Antibody variants against a bacterial response regulatory domain-containing protein

Our target was a bacterial response regulatory domain-containing protein: MSAPTILVTDDDEAIREVVQMTLEIIAGWSVLTAASGAEAVEVARAHQPDAVLMDMMMPGMNGLEATAALAADETTRHIPVVLLTAKAQVDDAPGVRGVIAKPFAARELPAQMAELLGWPAP

The starting antibody Fv, numbered sequentially along each chain, was: VH: QVQLVQSGAEVKKPGSSVKVSCKASGYTSKYYLYHWVRQAPGQGLEWMGIIVPFLDYAYYNQRFKGRVTITADESTSTAYMELSSLRSEDTAVYYCARNELIRMYLEYWGQGTLVTVSS VL: DIVMTQTPLSLSVTPGQPASISCRSSQSLQDPKGYNRLHWYLQKPGQSPQLLIYKASNRFSGVPDRFSGSGSGTDFTLKISRVEAEDVGVYYCMQSSPPTVTFGQGTKLEIK

Modelled complex:
């Protein structure tokens, strides 16, 4: 079985780069990236990742709106979403599997995601 | 432009260790990584390992069986490679190379450091 | 471990003639978006390696257009449409599937 594929969505290029390298190196996961909520919906539809790490605060379509769009589409509604947010406020949105607080420790991120997703520890 | 300047040539005895430095200068991305690659005389390029300073993470080619240690000092923009228990077969030119995360290819190379292991 | 195999290991080419170098990987080098993590380097005599082609087919800045790369998955080719004297050196393919890097054995190109 190939490694799982994670779609990392954040409008901050530096955060996307840090998270991508962290997941690839520490967890051995495959990573796709998106710079916006709208792009995340497009990429998820086209590439069918195993999970999405979704930044909450993005211009235009925010993380909750993007998560809702994924949940409404029959081709992506089964893809779990982990939200990345500055506050620990938890939403009961469809498709949200869990929340990781910002700021986050990059080195610990793969284990946090695996726990929320019910995946083997990396 | 990024430039990588390595420490000078060294002559070492079998069983000793060598530590080669690689100083980066010029404009660089905030997020970057280093590789170390060596080349024995008349031979091909052999990858030794990688360091990702912002993760405090290093990964080594298993062919070196724990003899290699790669470190970085972000305050001085310098990476280091230490090879222990030196053998004559470790005589080689040692290169550092650096890339930005997104690009995932060895864009910038140091000038190389000759390490000679002889009695 | 990904194994990279280059053929031929040496080439002797009349100036102005084409050259072709093959690189095969033991597993697919495609990332999830379909890009190939395969790159080509030239090491001229007495120099550090220099990047020629990245992601299978993209010429790096300043590389002459007589160099081209192609292939996908496990099979890749570097072509030089017309070999010139300055092209002498050793050519390496390289895979970059994080965290590892693996070089092919190298192909020595000489002018005859």

All the structures and binding effects here were predicted, and none was measured.

The first variant had aspartate in place of heavy Tyr31 and lysine in place of light Arg37. Given these replacements, the model expected greatly diminished binding. The tyrosine had rested on target Val18, and the arginine had formed a salt bridge with target Glu24. No reliable pose emerged to show which change mattered, and the start remained our baseline.

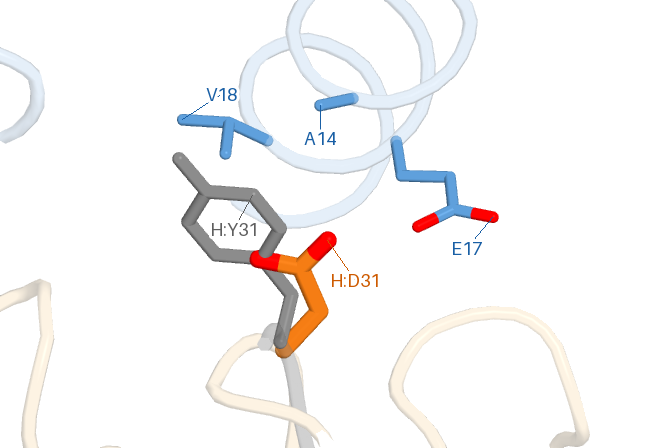
Aspartate in place of heavy Tyr31 near target Glu17 and Val18, with the old side chain gray, the new orange and the target's residues blue. The close-ups each come from a single predicted structure, whose polar contacts are dashed; some don't hold up in repeat predictions, and the text doesn't count them.

For threonine in place of heavy Val52 and tryptophan in place of heavy Tyr57, the model expected binding to fall sharply. The valine had grazed target Met21 and Ile25, while the tyrosine lay against target Ile25 and Ile26. The new pose was uncertain, but this greasy patch may have resisted the added polarity or bulk.

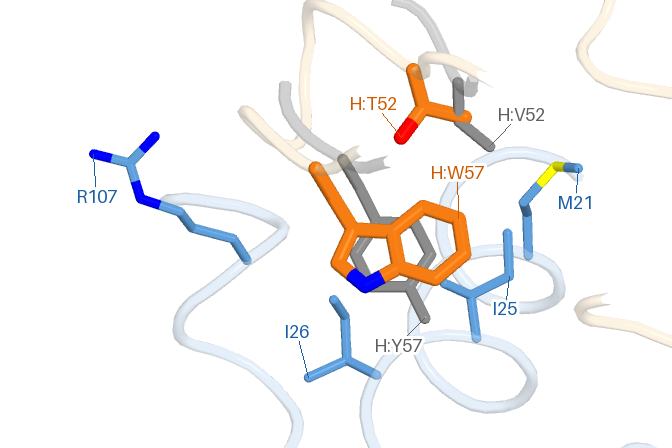
Threonine in place of heavy Val52 and tryptophan in place of heavy Tyr57, near target Met21, Ile25 and Ile26.

The binder with asparagine in place of heavy Asp56 and glutamine in place of light Lys33 was predicted to bind more avidly than the baseline. Heavy Asn56 kept the backbone hydrogen bond to target Arg107. The glutamine still touched target Leu32 and added hydrogen bonds to target Thr33, including its backbone, which plausibly explained the gain. Both replacements entered the baseline.

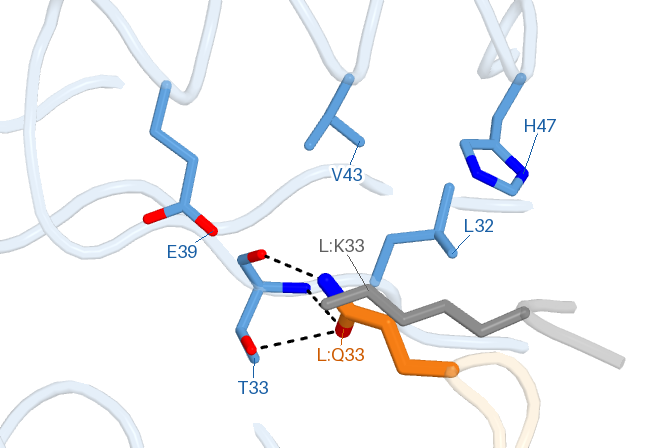
Glutamine in place of light Lys33, near target Leu32 and Thr33.

Next, the heavy chain took proline in place of Asn56, tyrosine in place of Ile102 and asparagine in place of Arg103. Given these, the model expected much weaker binding. The tyrosine gained a hydrogen bond to target Glu24, but the arginine's salt bridges to target Glu13 and Glu17 vanished. So did the backbone hydrogen bonds from heavy positions 55 and 56 to target Arg107, perhaps because proline constrained the loop.

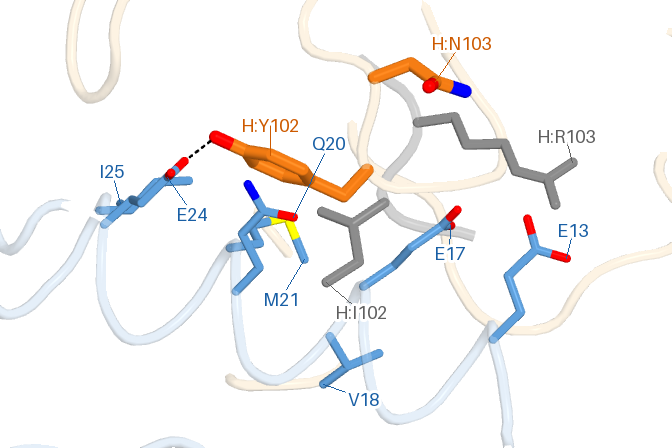
Tyrosine in place of heavy Ile102 and asparagine in place of heavy Arg103, near target Glu13, Glu17 and Glu24.

For tryptophan in place of heavy Leu33 and serine in place of heavy Leu55, predicted binding fell steeply. Heavy Leu33 had sat against target Met21, and heavy Leu55 among target Thr22, Ile26, Ala106 and Arg107. Without a trustworthy pose, we could only suspect crowding at the first site or lost packing at the second.

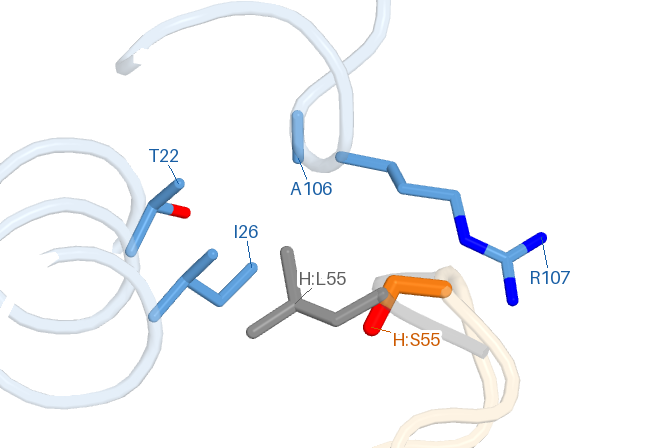
Serine in place of heavy Leu55, near target Thr22, Ile26, Ala106 and Arg107.

With valine in place of heavy Tyr31 and leucine in place of heavy Tyr57, the binder was expected to bind less avidly than the baseline. Valine preserved the contact with target Val18. Leucine reached only target Ile26, whereas the ring had also covered Ile25, suggesting that a broader side chain suited this helix.

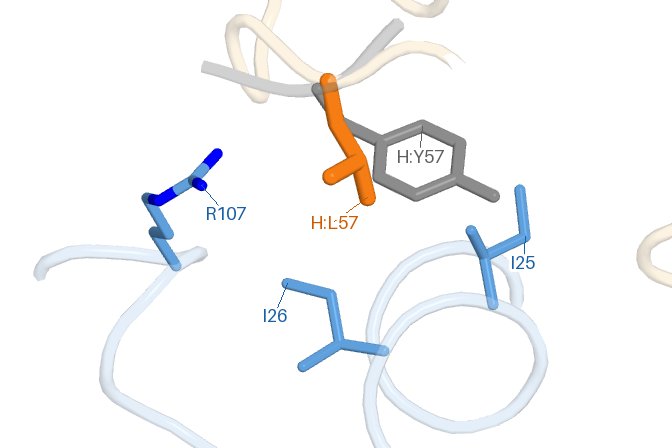
Leucine in place of heavy Tyr57, near target Ile25 and Ile26.

Given leucine in place of heavy Arg103, arginine in place of light Gln33 and lysine in place of light Pro98, the model expected severely diminished binding. The old arginine had paired with target Glu13 and Glu17, the glutamine had bonded to target Thr33, and the proline had brushed target Glu24 and Ile25. The variant could not be placed confidently, so the cause stayed open.

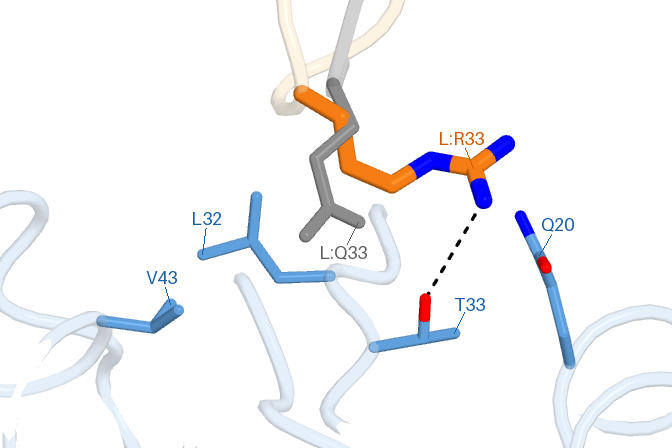
Arginine in place of light Gln33, near target Leu32 and Thr33.

For asparagine in place of heavy Ile102 and tyrosine in place of light Pro98, the model expected binding roughly to hold. The asparagine kept target Glu17 but released Val18 and Met21, which heavy Leu101 picked up, and the tyrosine met target Ile25. That packing may have offset the lost bonds to target Glu13 and Thr33. The baseline stayed.

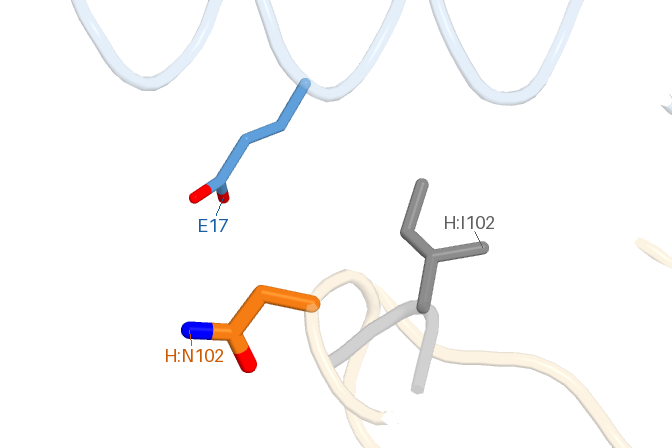
Asparagine in place of heavy Ile102 near target Glu17, with the old binder overlaid on the new pose.

The variant with valine in place of heavy Ile102, aspartate in place of light Ser96 and proline in place of light Thr100 was predicted to bind far less avidly, and had no dependable pose. The isoleucine had touched target Glu17, Val18 and Met21. Neither light residue had made steady contact, so their replacements may have acted through the shape of their loop.

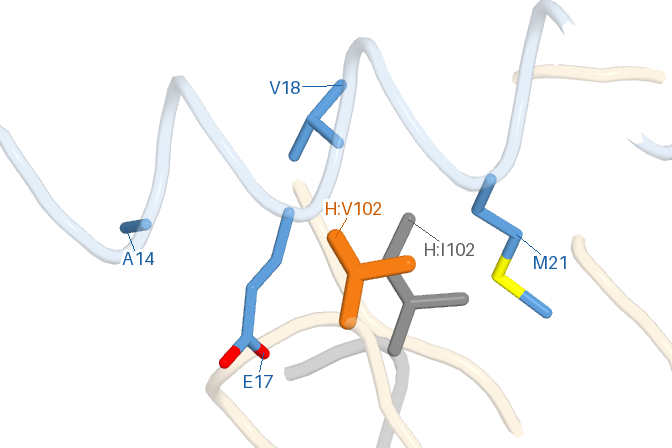
Valine in place of heavy Ile102, near target Glu17, Val18 and Met21.

Given valine in place of heavy Phe54 and tyrosine in place of light Pro98, expected binding was greatly reduced, with the pose unresolved. The same tyrosine had been tolerated earlier, so suspicion fell on losing the phenylalanine, whose large ring had leaned on target Val18.

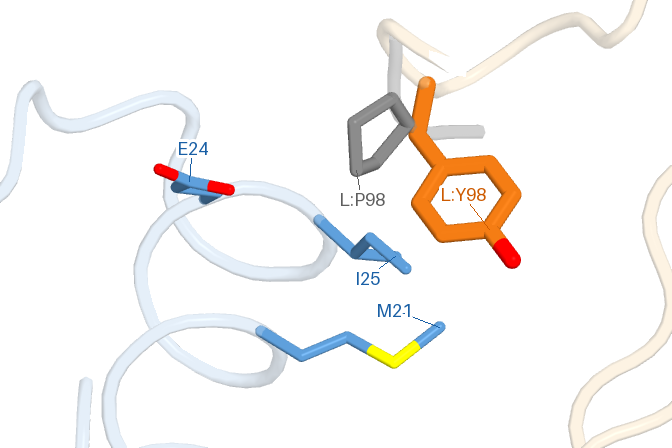
Tyrosine in place of light Pro98 near target Glu24 and Ile25, overlaid on the baseline's pose.

For glycine in place of heavy Tyr31 and leucine in place of heavy Ile102, predicted binding held about level. Both positions let go of target Val18, and bonds to target Glu13 and Thr33 disappeared. In possible compensation, heavy Leu101 settled against target Val18 and Met21, and light Pro99 against target Ile25. Neither replacement was kept.

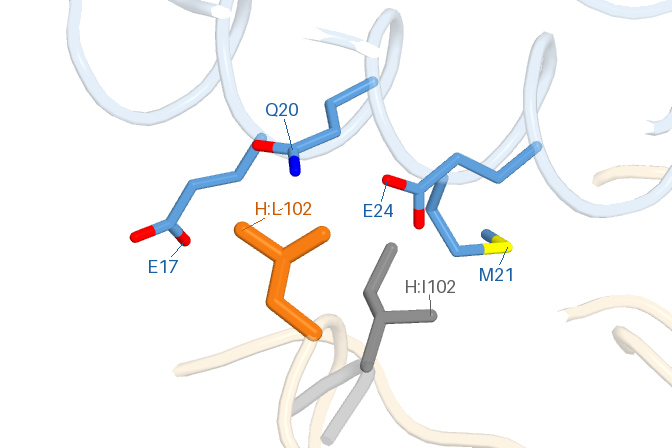
Leucine in place of heavy Ile102 near target Glu17, Gln20 and Met21, with the old binder overlaid on the new pose.

With leucine in place of light Asp31 and histidine in place of light Gln33, the binder was expected to bind about as avidly as the baseline. Leucine, like aspartate, only skimmed target Gln20. Histidine traded target Leu32 and Thr33 for Val43, and both backbone hydrogen bonds to target Arg107 were lost. The contacts did not explain why this cost so little, and the baseline stood.

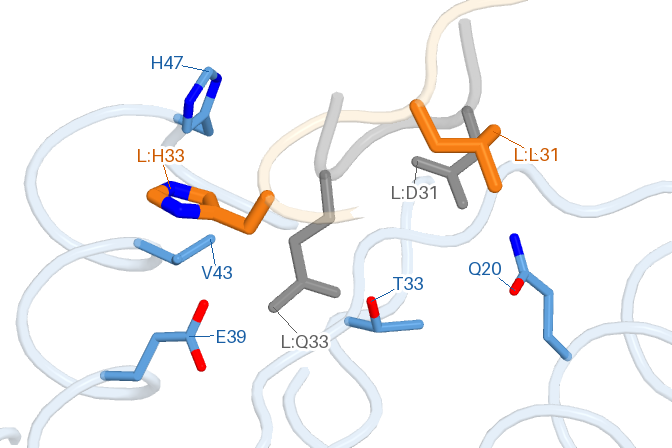
Leucine in place of light Asp31 and histidine in place of light Gln33 near target Gln20, Thr33 and Val43, with the old binder overlaid on the new pose.

Given glycine in place of heavy Arg103 and asparagine in place of light Gln33, the model expected improved binding. Glycine gave up the salt bridges to target Glu13 and Glu17, but the asparagine bonded to the target backbone at both Val31 and Thr33. Light Asp31 also gained a hydrogen bond to target Gln20, and light Pro32 met target Val31. Perhaps the shorter amide drew this loop closer to the target strand. Both replacements were carried forward.

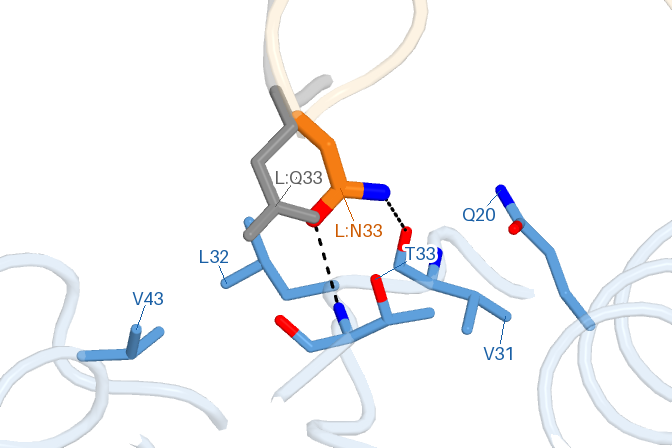
Asparagine in place of light Gln33, near target Val31, Leu32 and Thr33.

For methionine in place of heavy Gly103 and alanine in place of light Arg37, the model expected binding to fall. Methionine scarcely reached target Glu17, while alanine removed the salt bridge to target Glu24. The light chain's contacts with target Gln20 and Val31 through Asp31 and Pro32 went too, so the bridge may have steadied that loop, though losing the glycine could also have mattered.

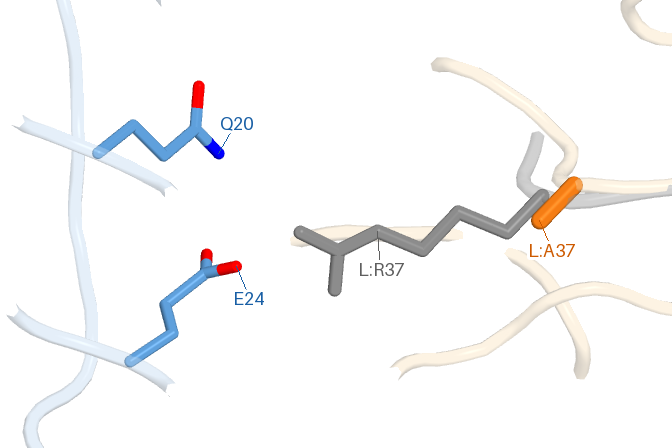
Alanine in place of light Arg37, near target Gln20 and Glu24.

Then the heavy chain took isoleucine in place of Val52, aspartate in place of Asn56 and isoleucine in place of Met104. This binder was predicted to bind more avidly than the baseline. Heavy Ile52 pressed against target Met21, which valine had only grazed, and light Pro98 closed onto target Ile25. The other two new residues made only glancing contact, so fuller hydrophobic packing seemed the likeliest reason. All three joined the baseline.

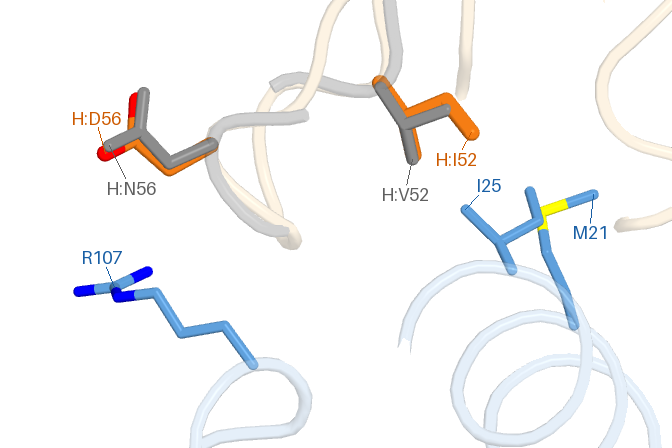
Isoleucine in place of heavy Val52 and aspartate in place of heavy Asn56, near target Met21, Ile25 and Arg107.

Given histidine in place of heavy Leu101 and valine in place of light Asn33, the model expected far weaker binding. Histidine, like leucine, hardly touched target Glu17. Valine stayed against target Leu32 but had no amide to bond with the backbone of target Val31 and Thr33, probably the costlier change. Light Asp31 and Pro32 also lost their holds on target Gln20 and Val31.

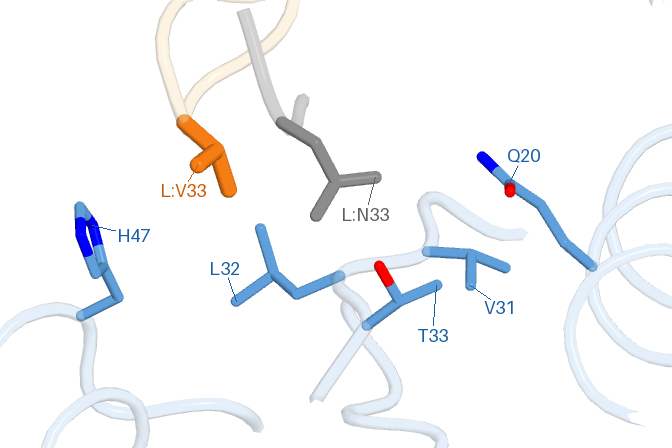
Valine in place of light Asn33, near target Val31, Leu32 and Thr33.

The best design therefore carried heavy Ile52, Gly103 and Ile104 and light Asn33, with heavy Asp56 restored. It was predicted to bind far better than the start, with moderate confidence in its interface: VH: QVQLVQSGAEVKKPGSSVKVSCKASGYTSKYYLYHWVRQAPGQGLEWMGIIIPFLDYAYYNQRFKGRVTITADESTSTAYMELSSLRSEDTAVYYCARNELIGIYLEYWGQGTLVTVSS VL: DIVMTQTPLSLSVTPGQPASISCRSSQSLQDPNGYNRLHWYLQKPGQSPQLLIYKASNRFSGVPDRFSGSGSGTDFTLKISRVEAEDVGVYYCMQSSPPTVTFGQGTKLEIK

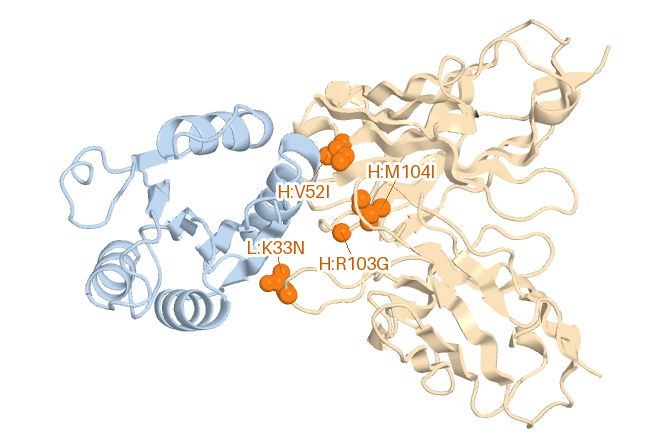
The final complex, with the target pale blue, the binder pale orange and side chains that differ from the start as orange spheres.

So what did this target want? The predictions favored hydrophobic cover for its helices: heavy Leu33 and Ile52 on target Met21, heavy Phe54 on target Val18 and Ala106, heavy Leu55 around target Thr22 and Ile26, and heavy Tyr57 with light Pro98 on target Ile25. They also favored polar partners from the light chain: a short amide at 33 for the target strand's backbone, aspartate at 31 for target Gln20, and arginine at 37 for target Glu24. Heavy positions 31 and 102 tolerated some variation, and the salt bridges from heavy 103 were dispensable.

Because replacements always came together, the warnings remained inferences. The predictions disfavored smaller side chains at heavy 54, 55 and 57, tryptophan at heavy 33 or 57, proline at heavy 56, valine or arginine at light 33, and giving up light Arg37.